Designing a minibinder against TerB

A large aromatic residue, a phenylalanine on one of the target's helices, marked the binding site on the tellurite resistance protein TerB from Palleronia. The site also took in neighboring helical surface and a glycine-rich loop. None of the binders described here was made or tested, and all structures and binding effects are computed predictions.

Target sequence: MRREIFAEAQPAPQPQRGGAPVGRMHELPEMELAAIVFLRAWCGDAGERQMIRRDLHSVLNPRDALLAEQRFATLIRLVLAQARSPIMHHHLDCACYGGHESAFAQMIAATAGRDRDEALLFAATLVVGPAAHEAVLQAEDLAPAFLALARAGRAEPVPQGATRH

Starting binder, 90 residues: DDKEILKKKLAKYGFTKQQQFAILLLLEQYGGNKEIAKIIIEHAKDIHEKFDEKEFEKLIKKLKKHVDPEDFFHIVSVLYLVFKRIRRRR

Predicted complex (target, then binder):
Amino acid sequence: MRREIFAEAQPAPQPQRGGAPVGRMHELPEMELAAIVFLRAWCGDAGERQMIRRDLHSVLNPRDALLAEQRFATLIRLVLAQARSPIMHHHLDCACYGGHESAFAQMIAATAGRDRDEALLFAATLVVGPAAHEAVLQAEDLAPAFLALARAGRAEPVPQGATRH
Amino acid sequence: DDKEILKKKLAKYGFTKQQQFAILLLLEQYGGNKEIAKIIIEHAKDIHEKFDEKEFEKLIKKLKKHVDPEDFFHIVSVLYLVFKRIRRRR
């Protein structure tokens, strides 16, 4: 029995749970940009994952880069395994970012800024309760790596007009 | 549009952009139920001005009727962190 139910229920875009665009990549602080790029690359193919290794080695000595890579893998595996729902991310070169990506990036940025309560808020939006504390602890271990990535990004001029059209 | 209305109301009550973001992401994750958003708004002003455990309990009692039990604890923990931070940061 077909009712005019479709007229009252808006077709909700279910595939946008945590993936709906909330901002543009070029507007992000360097640390948040790096965190989102790493999240996307980790979820991509093997070639994209190699970018994580390259970026870390470009800003850290080989031993610290290897350790940071292992720590990032540990953090992201925790987040993906303990997520309440699938973590939604955009393609690596998409100019927009979504809410899940933003929460992940802000968790990392908050730990680097030593704001554990804010980091915990963002972690709690992504993962179940006990995992949120663990995610924050692991993100704190990564803070030196993301600080190094952020410093390197600020030192290289970015042609503003070249990335915008 | 419902997201923008909620965002503007939360901003009016003094919620930071990070707190607004966390609430909006939470609502997006659980289907954007208008009743959940309405209930949050009804209690947010009173809790924001002066954190009150009894008012927070009223909020979560009403929310419990509109969410699955498995989701309830996640929602409560995020909201608690949001409202606790308001008292701390004023």
């Amino acid at each position: 029995m077909r009712r005019e139910i479709f007229a009252e229920a808006q077709p909700a875009p279910q595939p946008q749970r945590g993936g709906a665009p909330v901002g543009r990549m070029h507007e992000l602080p360097e640390m948040e940009l790096a965190a989102i790029v790493f999240l996307r690359a980790w979820c991509g193919d093997a070639g994209e994952r190699q970018m994580i290794r390259r970026d870390l080695h470009s800003v850290l000595n080989p031993r610290d880069a290897l350790l940071a890579e292992q720590r990032f893998a540990t953090l992201i595996r925790l987040v993906l395994a303990q997520a309440r729902s699938p973590i939604m991310h955009h393609h690596l070169d998409c100019a927009c970012y979504g809410g899940h990506e933003s929460a992940f990036a802000q968790m990392i940025a908050a730990t680097a800024g030593r704001d554990r309560d804010e980091a915990l808020l963002f972690a709690a939006t992504l993962v179940v309760g006990p995992a949120a504390h663990e995610a924050v602890l692991q993100a704190e271990d990564l803070a030196p790596a993301f600080l190094a990535l952020a410093r390197a990004g600020r030192a290289e001029p970015v042609p503003q007009g070249a990335t915008r059209h | 549009d419902d997201k923008e209305i909620l965002k503007k109301k939360l901003a009016k009550y003094g919620f930071t952009k990070q707190q607004q973001f966390a609430i909006l992401l939470l609502l997006e994750q659980y289907g954007g139920n208008k009743e959940i958003a309405k209930i949050i708004i009804e209690h947010a002003k009173d809790i924001h001005e002066k954190f009150d455990e009894k008012e927070f309990e009223k909020l979560i009692k009403k929310l419990k009727k509109h969410v699955d039990p498995e989701d309830f604890f996640h929602i409560v923990s995020v909201l608690y962190l949001v409202f606790k931070r308001i008292r701390r940061r004023r």

The binder used mainly two helices. On helix 2, Q18 and F21 met that phenylalanine, target F122, while E28 reached the glycine-rich loop. Helix 5 lay against target L120, L121, A124 and T125. All substitutions were in the binder, and each candidate was built on the running best and compared with it.

1. With L25W and V78H, predicted binding was much weaker. L25 had rested against target G99 and H100, and V78 against target A124 and T125. The candidate had no reliable pose. Either larger ring may have crowded these close contacts.

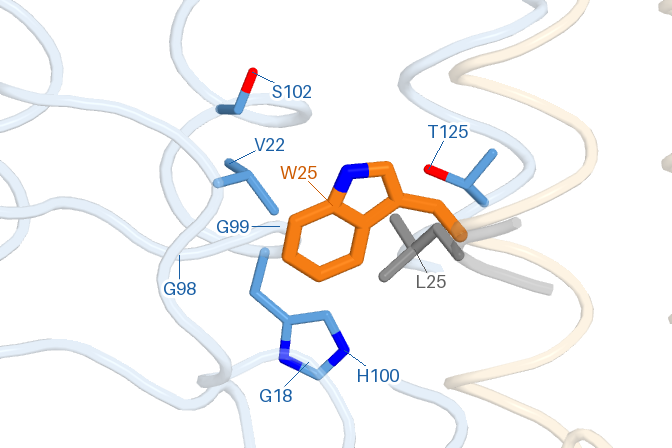
L25W laid onto the earlier pose near target G99, H100 and T125, with the old side chain gray, the new one orange and target residues blue. Each close-up shows one of several predicted models, with close polar atoms joined by dashes; the text follows the consensus of the predictions, so the two can differ.

2. L25Y with Y30F was predicted to be strongly deleterious. Y30, at the end of helix 2, had only grazed target R17 and R84, so the ring at position 25 was the likelier cause, although no dependable pose emerged to confirm it.

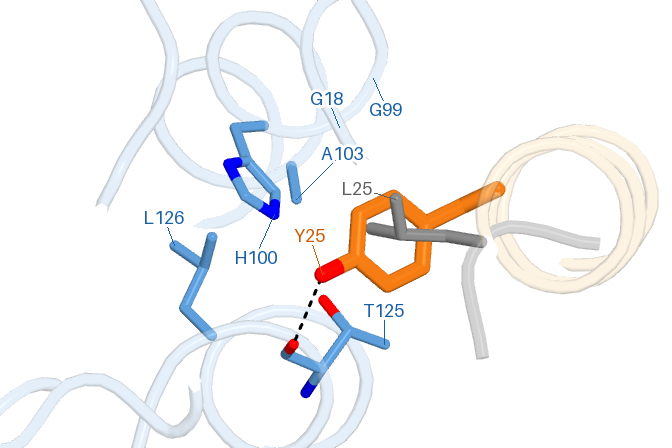
L25Y near target G99, H100 and T125.

3. S77W made the modelled interaction stronger. The serine, on helix 5, had made no lasting contact, whereas the tryptophan lay across target L120, A124, G129, A132 and H133. Its broad ring probably buried a largely nonpolar patch beyond the serine's reach. This candidate became the running best.

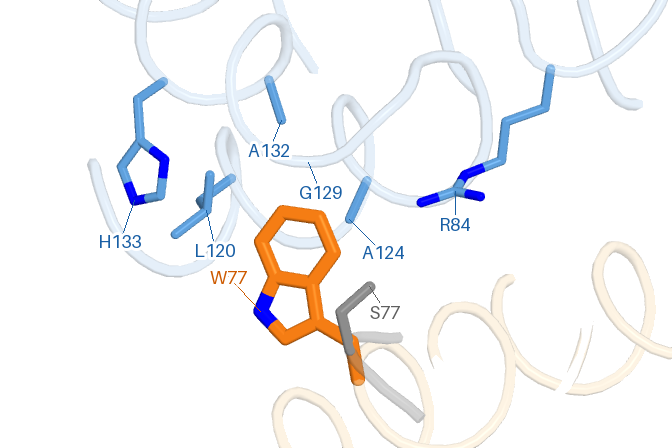
S77W with target L120, A124, G129, A132 and H133.

4. Predicted binding was far weaker with L25E alone. The leucine had been touching target G99, H100 and T125, and the glutamate variant could not be placed reliably. Burying a carboxylate costs hydration, which suggested that this spot needed a nonpolar side chain.

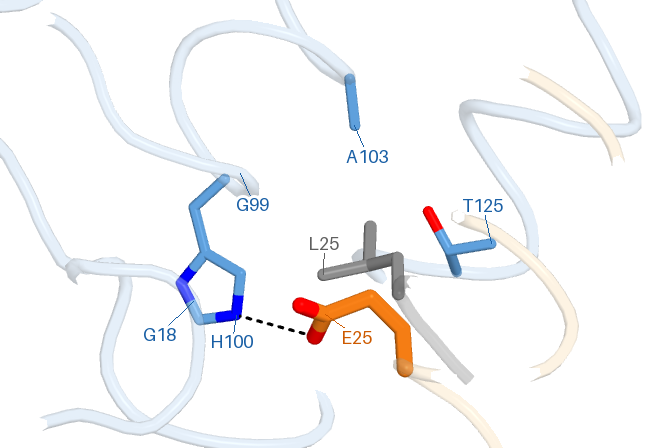
L25E near target G99, H100 and T125.

5. The modelled interaction got much weaker with F21V and H74V. F21 had covered target G99, S102, A103 and F122. H74, on helix 5, had hydrogen-bonded to target R84 and the backbone of A124. Valine is shorter than either and has no side-chain hydrogen bonds, but without a credible pose the two effects could not be separated.

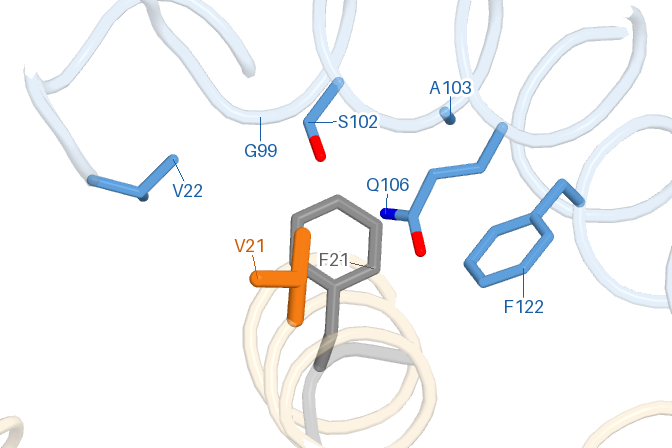
F21V near target G99, S102, A103 and F122.

6. L25F and G31L together were predicted to be highly deleterious. G31, in a loop, had only brushed target R17, and the new pose was uncertain. The ring may have fitted poorly against target G99 and H100, or the loop may have needed glycine's flexibility.

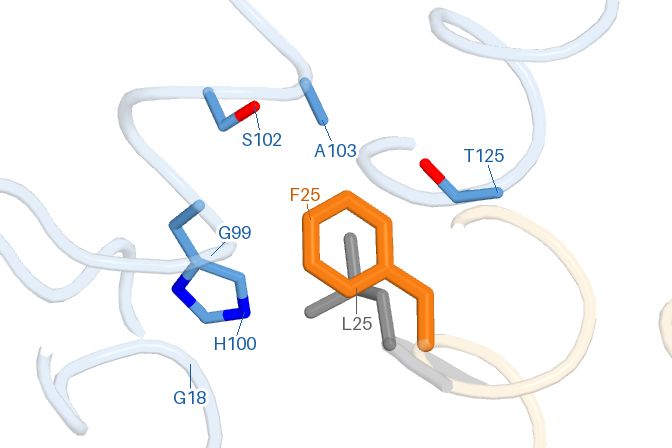
L25F near target G99, H100 and T125.

7. For E28N with Q29S, predicted binding was weaker. E28 had hydrogen-bonded to the backbone of target G18 and A20. N28 lost those bonds, and both new residues bonded to target R17 only through backbone, as Q29 had done. Binder L25 also lost target H100. Shorter side chains probably held this region less securely.

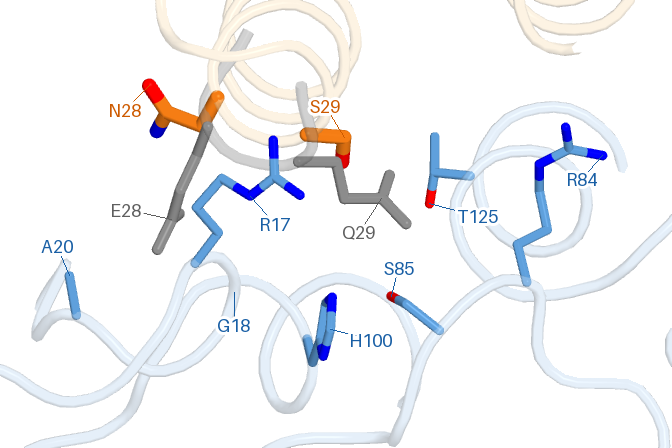
E28N and Q29S with target R17, G18 and A20.

8. V82A was predicted to be beneficial and was carried forward. The valine, on helix 5, had packed against target L121, which the alanine hardly touched. Contacts alone did not explain the gain, though alanine favors helices more than valine does and may have eased the fit.

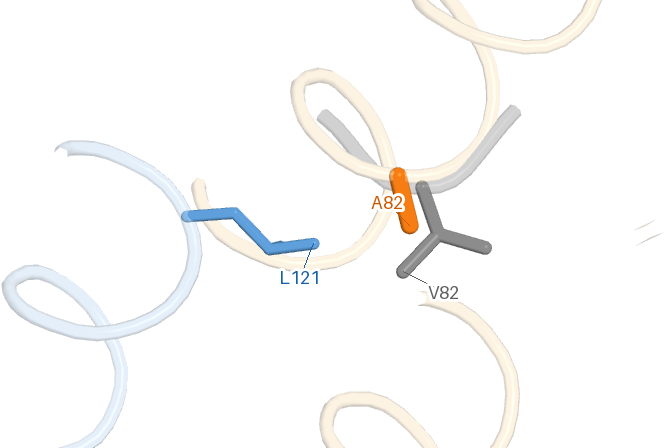
V82A beside target L121.

9. L27V with H74Q made the modelled interaction weaker. Neither residue at position 27 contacted the target steadily. Q74 bonded to the backbone of target A124 and V127 but lost the histidine's hydrogen bond to target R84. Binder E70 and D71 gained interactions with that arginine, while E28 stopped packing on target R17. The new contacts evidently did not compensate.

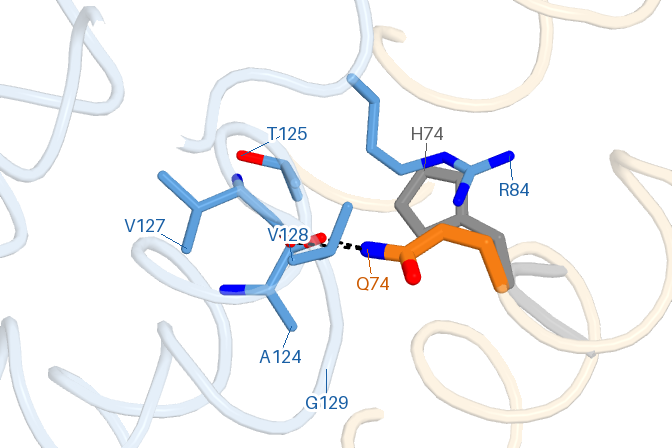
H74Q with target R84, A124 and V127.

10. With Q19T and A82N, predicted binding was far weaker, and the pose became unreliable. Both original residues had lightly touched target L121. A polar amide may suit that leucine poorly, and both replacements are less favorable in helices.

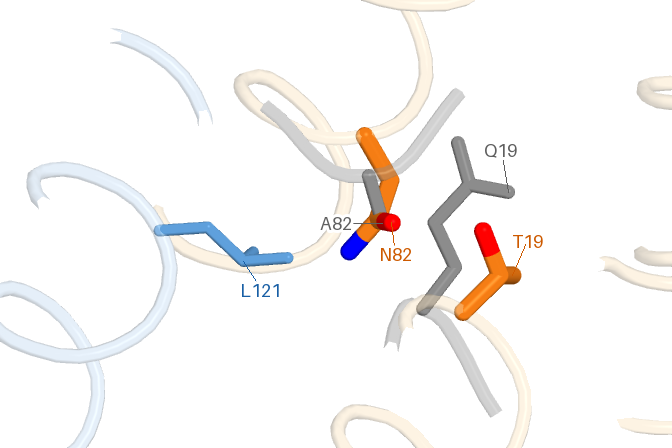
A82N and Q19T near target L121.

11. The modelled interaction got stronger with L24A and Y30N, and both entered the running best. Position 24 had no steady target contact before or after, and N30 gave up the tyrosine's marginal contacts with target R17 and R84. Meanwhile, binder E28 gained packing on target G18 and hydrogen bonds to the backbone of G19 and A20. The benefit may therefore have been indirect, through better seating of helix 2.

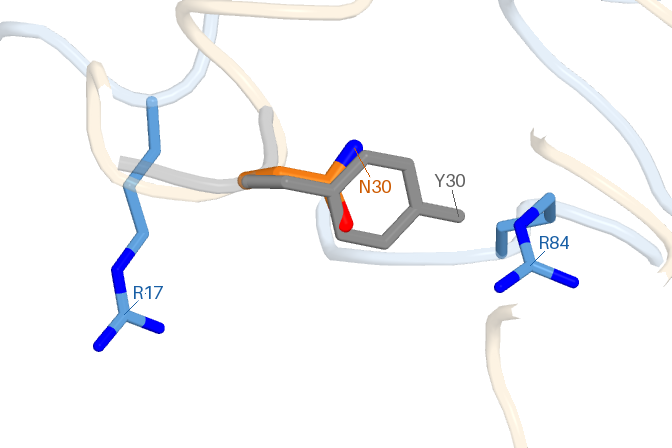
Y30N near target R17 and R84.

12. L25N with E28D was predicted to be severely deleterious, leaving no trustworthy pose. Asparagine put a polar group where leucine had met target G99, H100 and T125. Aspartate kept the charge at position 28 but may have been too short to bond to target G18, G19 and A20.

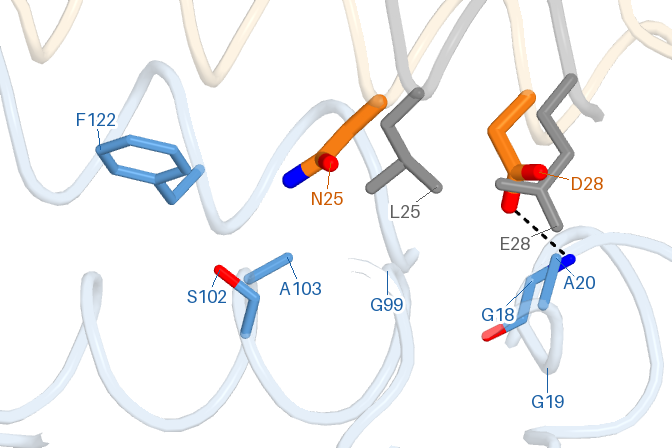
E28D and L25N near target G18, G19, A20 and G99.

13. H74K alone made predicted binding much weaker. The lysine still touched target R84 and bonded to the backbone of T125, but the histidine's hydrogen bonds to target R84 and A124 were gone. Histidine can both accept and donate such bonds, whereas charged lysine only donates and would probably repel the arginine.

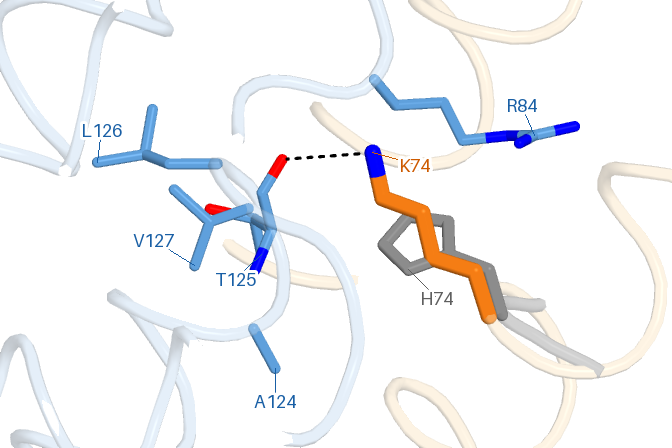
H74K with target R84, A124 and T125.

14. With E28I, the modelled interaction got far weaker. The isoleucine touched only target R17 and could not replace the glutamate's hydrogen bonds to the backbone of target G18, G19 and A20. Binder L25 also lost target H100, and binder R88 its salt bridge to target D115. The loop's exposed backbone apparently needed a polar partner.

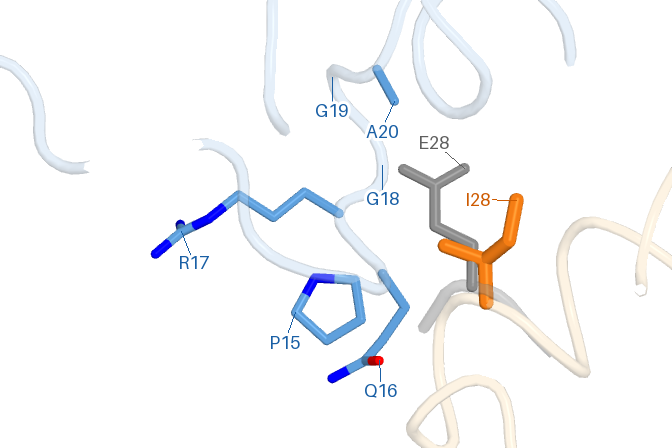
E28I with target R17, G18, G19 and A20.

15. Predicted binding was much weaker for F21P with Q29D. Of the phenylalanine's contacts, proline kept only target V22. D29 traded hydrogen bonds with target H100 and T125 for salt bridges with target R17 and R84. Binder Q18, Q19 and A22 also changed contacts, consistent with proline disturbing helix 2.

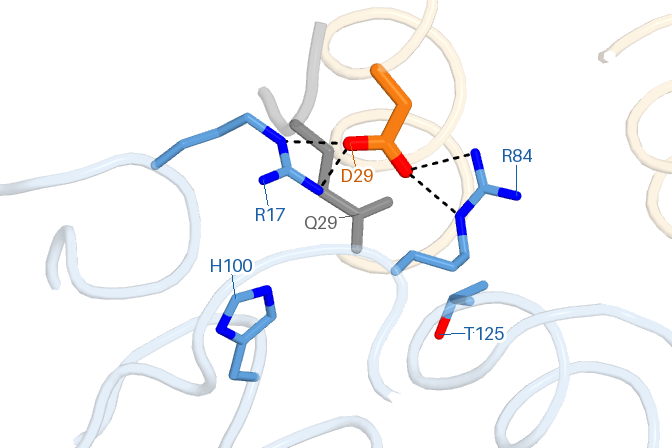
Q29D with target R17, R84, H100 and T125.

16. Q29E and R85K were jointly predicted to be deleterious. E29 kept the hydrogen bond to target H100 and gained a backbone bond to R17, but lost the bond to the T125 backbone, perhaps because a carboxylate cannot donate one. Binder L25 lost target T125 too. In the loop after helix 5, K85 formed a salt bridge only with target D115, where arginine had also engaged E118.

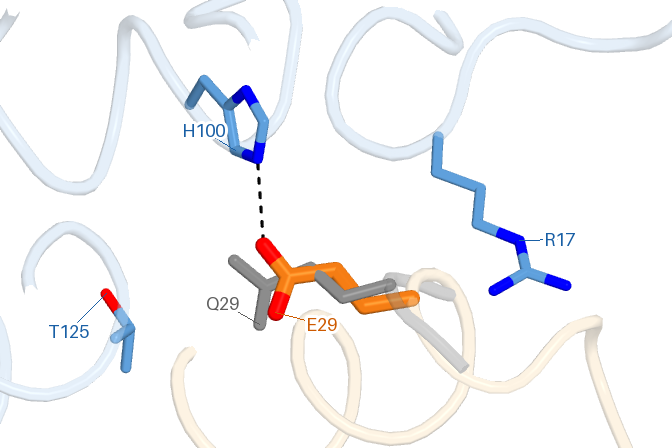
Q29E with target R17, H100 and T125.

17. F21M with F73E was predicted to be beneficial, and both were kept. The methionine retained target F122 and gained Q106, while giving up V22, G99, S102 and A103. Position 73, on helix 5, stayed clear of the target, and binder R88 lost its salt bridge to target D115. A flexible side chain at 21 or a more polar surface at 73 may have helped, but the contacts did not settle which.

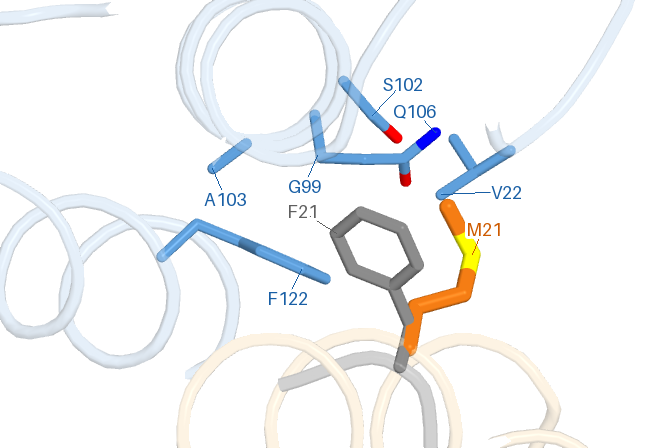
F21M with target A103, Q106 and F122.

The best design overall combined F21M, L24A, Y30N, F73E, S77W and V82A. Its predicted binding was far stronger than that of the starting design, and its interface was modelled with confidence.

Final sequence: DDKEILKKKLAKYGFTKQQQMAIALLLEQNGGNKEIAKIIIEHAKDIHEKFDEKEFEKLIKKLKKHVDPEDFEHIVWVLYLAFKRIRRRR

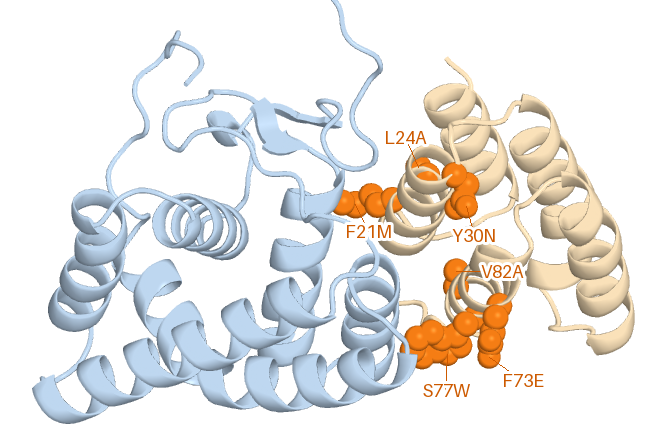
The final complex, with the target pale blue, the binder pale orange and the side chains that differ from the start as orange spheres.

The predictions favored a nonpolar center on the binder: leucine at 25 against target G99, H100 and T125, tryptophan at 77 over target L120 to A132, and a small alanine at 82 beside target L121. V78 and L81 completed this surface, and position 21 accommodated methionine or phenylalanine against target F122.

Around that center, they favored polar side chains with suitable reach: E28 for the backbone of the target's glycine-rich loop, Q29 for target H100 and T125, H74 for target R84 and A124, and R85 for target D115 and E118. The clearest things to avoid, each shown by a single substitution, were a negative charge at 25, a hydrophobic residue at 28 and lysine at 74. Aromatic rings at 25, shorter residues at 28, and valine or proline at 21 were also disfavored, although only in paired substitutions.